Researcher: This site on a PilT domain protein from Thermoproteaceae mixes greasy helical surface with charged side chains, so a binder has to cover hydrocarbon without stranding charges away from water. Ours is a 65-residue minibinder.

The target sequence: MSLVFDASAIIRLVELKPDKAVNALRNQYTVDLAYHEIGNYLWKISKLTSINIESLLKAFNSVISLMNVISIGLNSDAINLARRMNITYYDATYVYLTLKLNAKLVTEDKELMTKFPNITISIEEL

The starting binder: SPVEPFASHLLRFLAADSRRAVATDPGLGEAQKRRAEELFPRLDAAAERLDPEEAHRVVAEVRAL

Backbone model:
């Protein structure tokens, strides 16, 4: 069964289960939006540390390189999903990809879990 | 700071990925696998002491096997 990970799930999996994350992420899916969300996360933590952030970014690129990163473009199905379910377009890109692949969405977002209970799972379920 | 545990865990990810890559590479012989086993403790130590540049050096050595 294929899994789609949103950015929160990728970050949290590395935080909590670094030894299991390789097998959990390898050959699974995310949306190209995740690059920007993770980049923004790294930018935020760069203000909290003297650790070389470029080296951490390089390490996180290694994380993402195990995955299939999908671009869905400017997508009418995703926007209609966002409107219908009253979620952001950003969240809808992940949900759309999950539905398209007949997959499950790994997320830490409680609103997504509530609105899509049949296709969402948490990292604890891995 | 929560950044330090995260950084250490990110480097442990590199260690786990390096071990998986060696274990699953059909092109590596027994001598190369033994050399990798000597490198893994350096990688683990780099993760523990938050040394991402040493971690990347060790990863590069593993990839060069």
């Amino acid at each position: 069964m294929s899994l789609v990970f949103d950015a929160s799930a990728i970050i949290r999996l590395v935080e909590l289960k670094p030894d299991k994350a390789v097998n959990a992420l390898r050959n699974q899916y995310t949306v190209d939006l995740a690059y920007h969300e993770i980049g923004n996360y790294l930018w935020k933590i760069s203000k909290l540390t003297s650790i070389n952030i470029e080296s951490l970014l390089k390490a996180f690129n290694s994380v993402i390189s195990l995955m299939n990163v999908i671009s869905i473009g400017l997508n009418s199905d995703a926007i209609n999903l966002a409107r219908r379910m009253n979620i952001t377009y950003y969240d809808a890109t992940y949900v759309y990809l999950t539905l398209k692949l007949n997959a499950k969405l790994v997320t830490e977002d409680k609103e997504l879990m509530t609105k899509f209970p049949n296709i969402t799972i948490s990292i604890e379920e891995l | 700071s929560p950044v330090e545990p995260f950084a250490s865990h990110l480097l442990r990810f590199l260690a786990a990925d390096s071990r998986r890559a060696v274990a699953t590479d059909p092109g590596l012989g027994e001598a190369q696998k033994r050399r990798a086993e000597e490198l893994f403790p350096r990688l683990d130590a780099a993760a523990e002491r938050l040394d991402p540049e040493e971690a990347h050096r060790v990863v590069a050595e593993v990839r060069a096997l």

Modeller: Every structure and outcome here is predicted, with no binding measurements behind it. The binder lays its first helix along the site, while its third helix meets the target around Asn52 and Ser55.

Researcher: Take a binder mutant with arginine in place of Pro5, isoleucine in place of Phe6 and tyrosine in place of Arg20. Is that an upgrade or a downgrade for binding?

Modeller: A predicted upgrade, and it becomes the running best. Tyr20 keeps the contacts with target Val22 and Arg26 but removes a positive charge beside the latter, which now forms a salt bridge with binder Asp17. Ile6 meets target Val14 and Glu15, where phenylalanine reached Glu15, Tyr41, Ile45 and Phe60. Arg5 grazes target Glu15. Relieved repulsion plausibly helps, though no mutation is isolated.

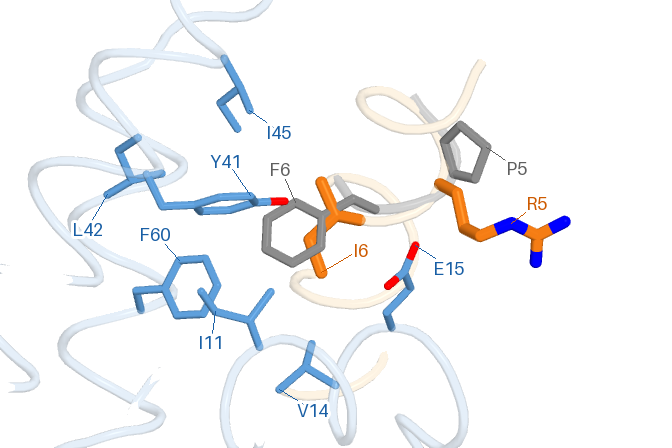
Isoleucine in place of Phe6 and arginine in place of Pro5, with old side chains gray, new ones orange, and target residues including Val14, Glu15 and Tyr41 blue. Dashes in these pictures mark polar contacts in a single prediction; the description keeps to bonds found in a majority of the models.

Researcher: Is binding diminished with phenylalanine in place of Tyr20 and alanine in place of Glu53?

Modeller: Yes, greatly, in the prediction, and no reliable complex emerges. Tyr20 loses its hydroxyl near target Arg26, and alanine cannot make Glu53's hydrogen bond to target Asn52. Either loss could matter.

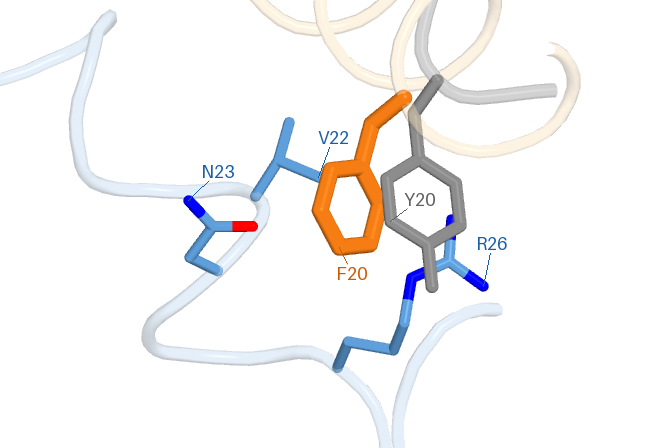
Phenylalanine in place of Tyr20, near target Val22, Asn23 and Arg26.

Researcher: Should isoleucine in place of Phe13, proline in place of Asp17 and aspartate in place of Glu53 enhance or reduce affinity?

Modeller: They are expected to reduce it sharply, leaving the binder's placement uncertain. Phe13 covered target Ala21, Val22, Val63 and Leu66, a patch isoleucine may be too small to span. Proline removes the charge paired with target Arg26 and may distort the first helix, while aspartate shortens the reach toward target Asn52.

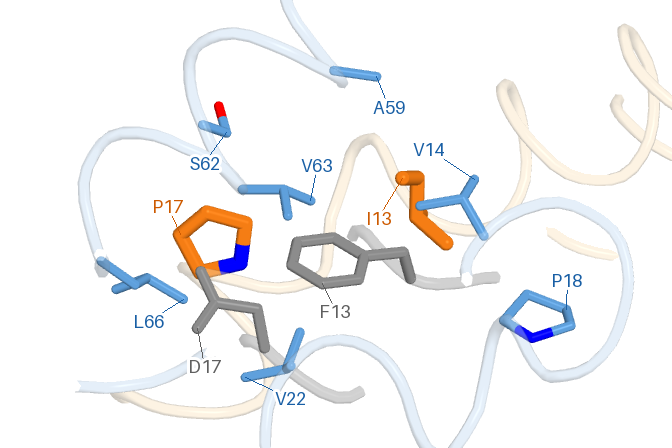
Isoleucine in place of Phe13 and proline in place of Asp17, near target Val22, Val63 and Leu66.

Researcher: Histidine in place of Arg5, valine in place of Ala7 and histidine in place of Pro52: upgrade or downgrade?

Modeller: A large predicted downgrade, with no dependable binding geometry. Arg5 only brushed target Glu15, but Ala7 sat against target Leu56 and Pro52 against target Ser55. Larger side chains may crowd those close approaches.

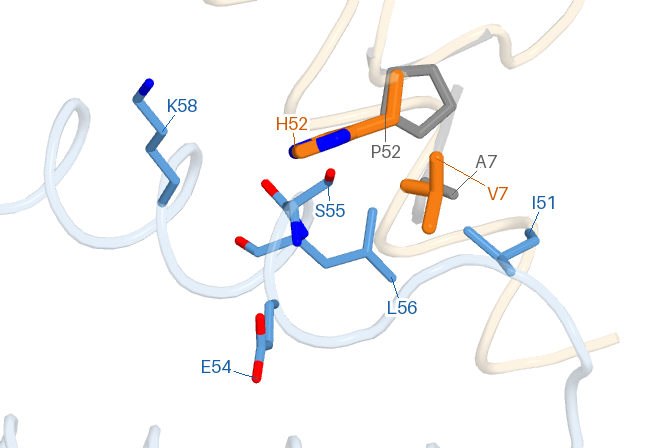
Histidine in place of Pro52 and valine in place of Ala7, overlaid on the earlier pose near target Ser55 and Leu56.

Researcher: Does methionine in place of both Arg12 and Ala16 diminish binding?

Modeller: Yes, modelled binding falls steeply, and the new contacts are unresolved. Arg12 lay against target Pro18 and paired with Asp19, while Ala16 skimmed target Asp19 and Val22. Long, neutral side chains may suit this acidic edge poorly.

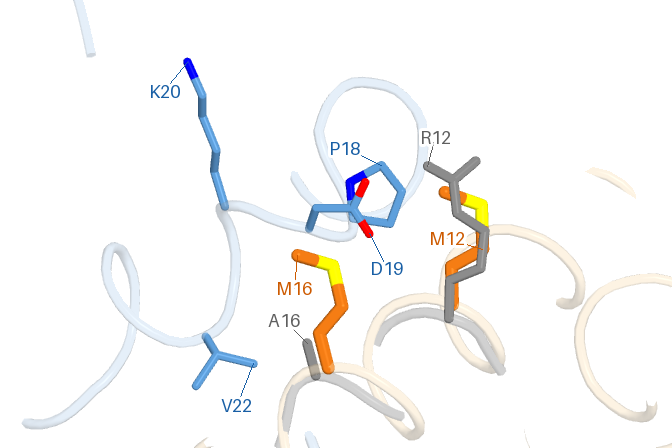
Methionine in place of Arg12 and Ala16, overlaid on the earlier pose near target Pro18, Asp19 and Val22.

Researcher: Is a mutant with serine in place of Val3, leucine in place of Ala7 and aspartate in place of His56 affinity-enhancing or affinity-reducing?

Modeller: It is expected to be strongly reducing, and cannot be placed with confidence. Serine is probably a poor partner for target Ile45, Leu48 and Thr49, which Val3 covered. Leucine may crowd target Leu56. His56 also gives up a ring that hydrogen-bonded to the target's Ser55 backbone and rested on Lys58 and Ala59.

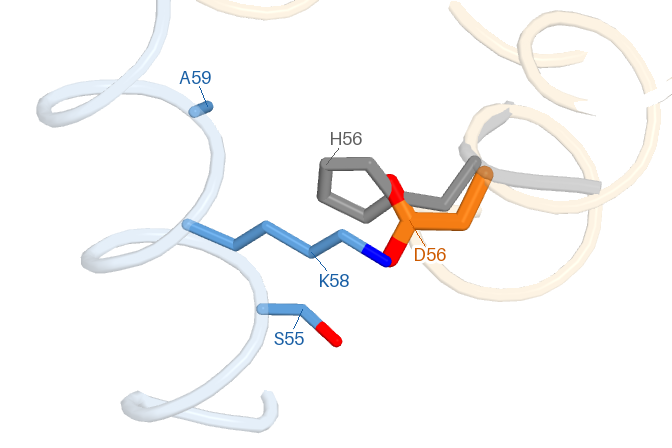
Aspartate in place of His56, overlaid on the earlier pose near target Ser55, Lys58 and Ala59.

Researcher: Is aspartate in place of Glu4, with methionine in place of His56, an upgrade or a downgrade?

Modeller: A large computed downgrade. Binder position 4 hardly reaches target Ile51 either way. Met56 still lies against target Ser55, Lys58 and Ala59 but cannot form the backbone hydrogen bond. Although the third helix gains contacts, Ile6 loses target Val14 and Tyr20 loses target Val22. The hydrogen bond may help seat the whole binder.

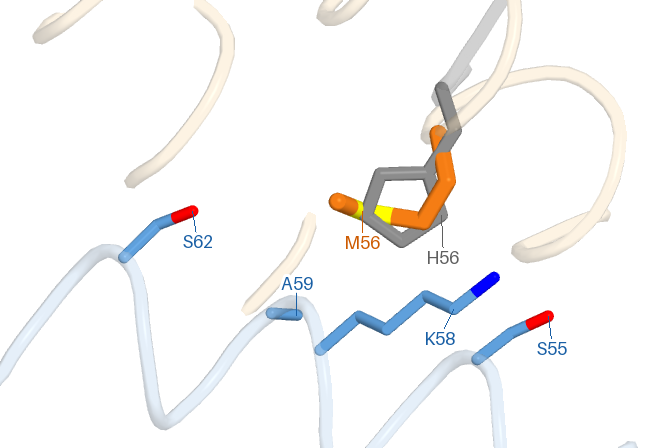
Methionine in place of His56, near target Ser55, Lys58 and Ala59.

Researcher: Is binding diminished with tryptophan in place of Ala7 and methionine in place of Leu14?

Modeller: Yes, it is predicted to be much weaker, with no clear docking arrangement. An indole probably cannot fit where Ala7's methyl met target Leu56, although changing Leu14's contact with target Ala59 may contribute.

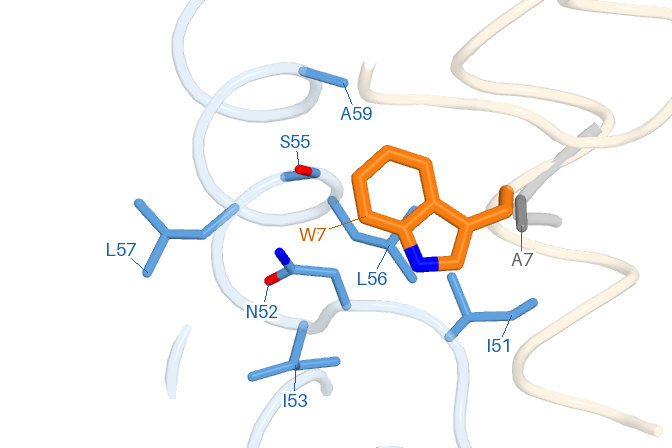
Tryptophan in place of Ala7, overlaid on the earlier pose near target Ile51, Ser55 and Leu56.

Researcher: Would proline in place of Val3 and arginine in place of the binder's Ala21 enhance or reduce affinity?

Modeller: They are expected to enhance it, and both join the running best. Pro3 keeps valine's contacts with target Ile45, Leu48 and Thr49. Arg21 just reaches target Ser65 and Leu66, where alanine made no lasting contact. Proline is often comfortable at the start of a helix, but the contacts alone do not explain the gain.

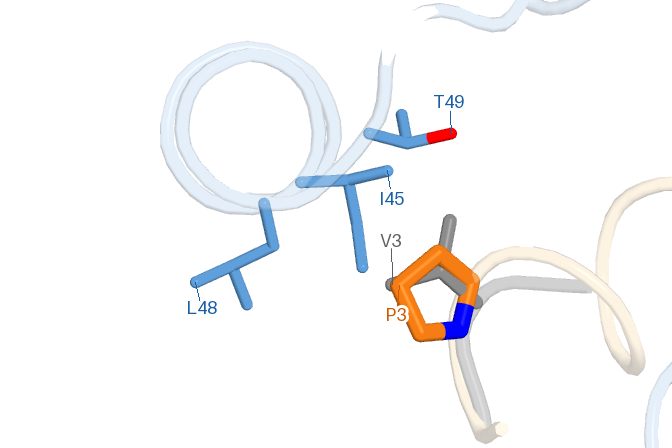
Proline in place of Val3, near target Ile45, Leu48 and Thr49.

Researcher: Phenylalanine in place of Leu10, asparagine in place of Arg12 and valine in place of Pro52: upgrade or downgrade?

Modeller: A steep downgrade in the prediction, with the interface left uncertain. Leu10 nestled among target Val14, Leu56, Ala59 and Phe60, where a rigid ring may not fit. The mutant also forfeits the salt bridge to target Asp19 and alters the contact with target Ser55.

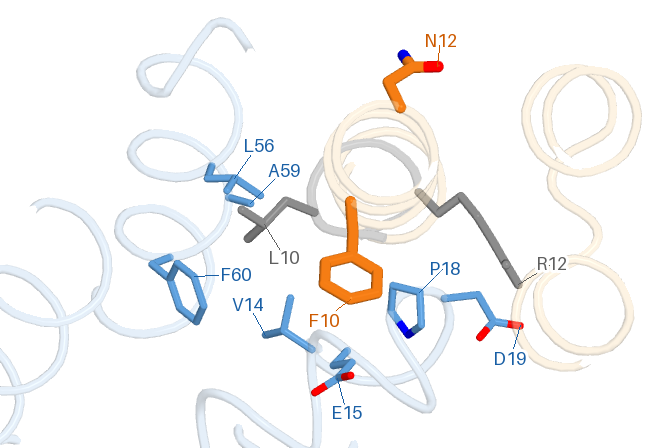
Phenylalanine in place of Leu10 and asparagine in place of Arg12, near target Val14, Asp19 and Phe60.

Researcher: Do serine in place of Ala7 and valine in place of Ala16 diminish binding?

Modeller: Yes, severely, as modelled, and no trustworthy pose results. Serine brings a hydroxyl to where Ala7 touched the nonpolar target residues Ile51 and Leu56. Valine adds bulk near target Asp19 and Val22. Both also favor helices less than alanine does, which may contribute.

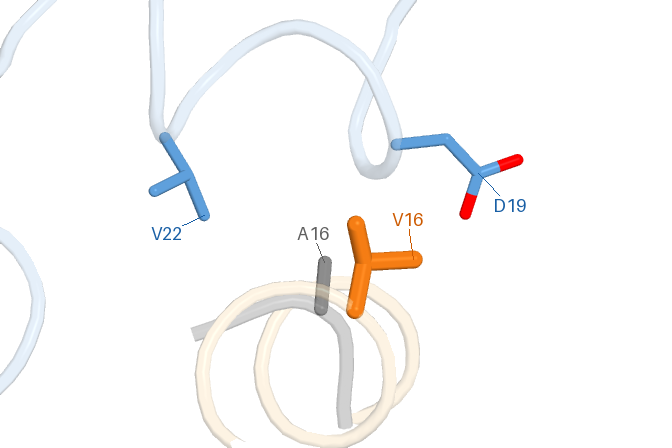
Valine in place of Ala16, overlaid on the earlier pose near target Asp19 and Val22.

Researcher: Are phenylalanine in place of Ile6, tryptophan in place of Ala7 and serine in place of Leu10 affinity-enhancing or affinity-reducing?

Modeller: They are expected to be heavily reducing, with no convincing placement. Ile6 touched target Val14, Glu15 and Phe60, but the starting binder accommodated phenylalanine there. Likelier causes are crowding near target Ile51 and Leu56 and the loss of Leu10's central hydrophobic contacts.

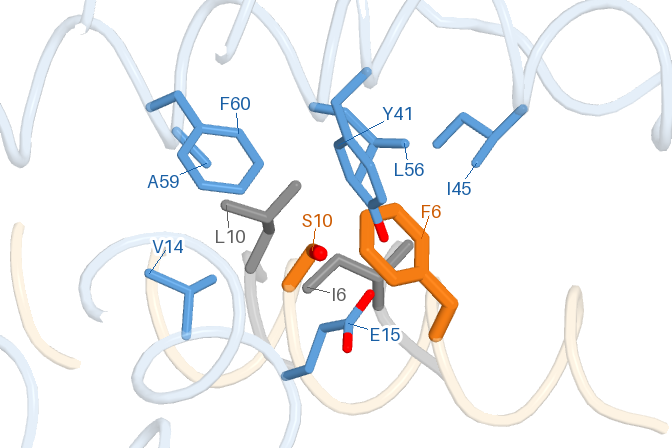
Phenylalanine in place of Ile6 and serine in place of Leu10, near target Val14, Tyr41 and Phe60.

Researcher: Is isoleucine in place of Leu10, with proline in place of Glu53, an upgrade or a downgrade?

Modeller: A major predicted downgrade, and the bound arrangement is unclear. Isoleucine branches closer to the backbone and may fit poorly between target Val14 and Phe60. Proline removes the side chain that hydrogen-bonded to target Asn52 and Ser55, so shape at position 10 cannot take sole blame.

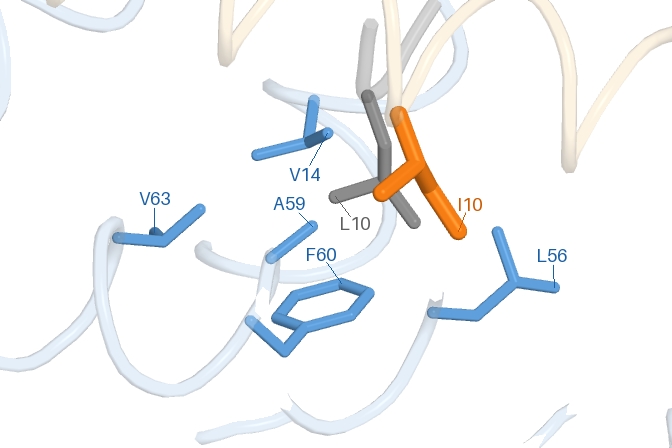
Isoleucine in place of Leu10, near target Val14, Leu56, Ala59 and Phe60.

Researcher: Is binding diminished with glutamine in place of Pro3, glutamate in place of Arg5 and tyrosine in place of Ile6?

Modeller: Yes, computed binding is far poorer, without a credible pose. Glutamine brings polarity toward target Ile45 and Leu48, glutamate may repel target Glu15, and tyrosine may crowd the space by target Val14 and Phe60.

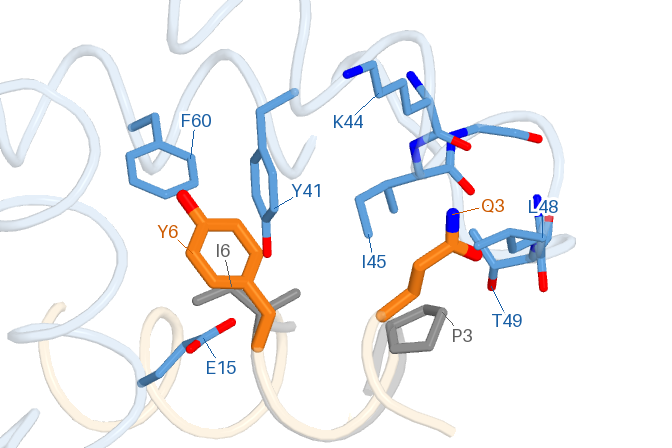
Tyrosine in place of Ile6 and glutamine in place of Pro3, overlaid on the earlier pose near target Glu15, Tyr41, Ile45 and Leu48.

Researcher: Should glycine in place of His9, tryptophan in place of Phe13 and asparagine in place of His56 enhance or reduce affinity?

Modeller: They are expected to enhance it greatly, making this the running best. Trp13 retains phenylalanine's hydrophobic patch and extends to target Pro18 and Ser62. Gly9 gives up histidine's hydrogen bond to the target's Glu15 backbone, but may make room for the indole one helical turn away. Asn56 preserves the hydrogen bond to the target's Ser55 backbone. The combination prevails even though Arg12 loses its salt bridge to target Asp19 and Arg21 nears the like-charged target Arg26.

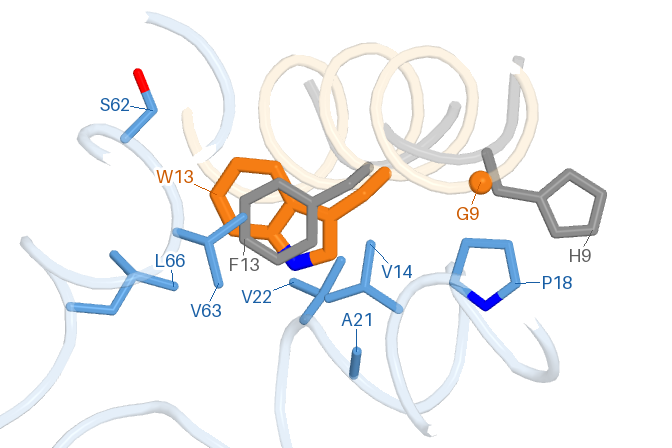
Tryptophan in place of Phe13 and glycine in place of His9, near target Pro18, Val22, Ser62 and Leu66.

Researcher: Isoleucine in place of Pro3, asparagine in place of Arg5 and tyrosine in place of Pro52: upgrade or downgrade?

Modeller: A large modelled downgrade. Ile3 keeps the same partners. Asn5 still touches target Glu15 but lacks the salt bridge Arg5 makes in the running best, and Tyr52 loses target Ile51. Binder Ile6, Ala7 and Leu14 lose target Tyr41, Leu56 and Ala59 respectively, suggesting a less snugly seated helix.

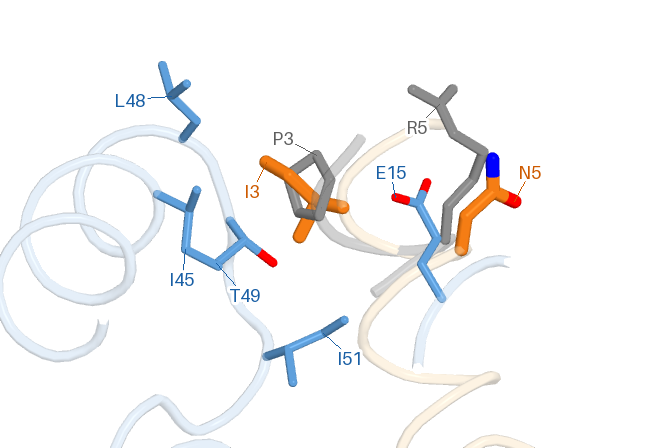
Isoleucine in place of Pro3 and asparagine in place of Arg5, near target Glu15, Ile45 and Leu48.

Researcher: Is binding diminished with serine in place of Gly9, asparagine in place of Arg12 and phenylalanine in place of Tyr20?

Modeller: Yes, the predicted loss is large, and the binder's position is doubtful. Serine may crowd binder Trp13 near target Pro18, asparagine may not reach that proline as Arg12 did, and the hydroxyl near target Arg26 disappears again. Their effects cannot be separated.

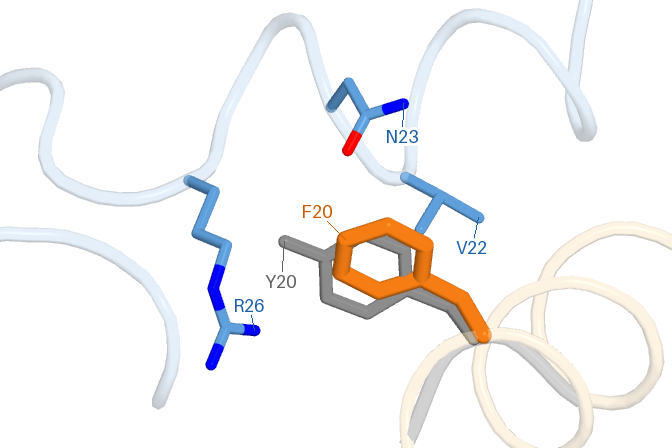
Phenylalanine in place of Tyr20, overlaid on the earlier pose near target Val22, Asn23 and Arg26.

Researcher: Which design is best overall?

Modeller: The one carrying Pro3, Arg5, Ile6, Gly9, Trp13, Tyr20, Arg21 and Asn56. It is predicted to bind far better than the start, with a confidently modelled interface.

Its sequence: SPPERIASGLLRWLAADSRYRVATDPGLGEAQKRRAEELFPRLDAAAERLDPEEANRVVAEVRAL

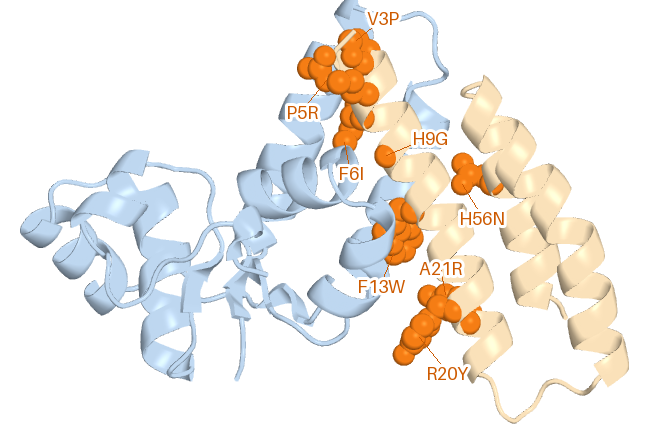
The whole final complex, with the target pale blue, the binder pale orange and side chains that differ from the start as orange spheres.

Researcher: What does this target want from a binder?

Modeller: The predictions favor a hydrophobic face on the first helix: compact Pro3 against target Ile45 and Leu48, Ile6 and Leu10 against target Phe60, tiny Ala7 against target Leu56, and broad Trp13, paired with Gly9, over target Val22 and Val63. Around it they favor Arg5 beside target Glu15, Arg12 along target Pro18 and neutral Tyr20 beside target Arg26. On the third helix, they favor Pro52, with hydrogen bonds from binder positions 53 and 56 to the target's Asn52 and Ser55 backbone.

They disfavor mutants that enlarge Ala7 or Ala16, reshape Leu10, replace Pro52, make position 3 polar or remove those hydrogen bonds. Because the mutations come in groups, each preference remains an inference.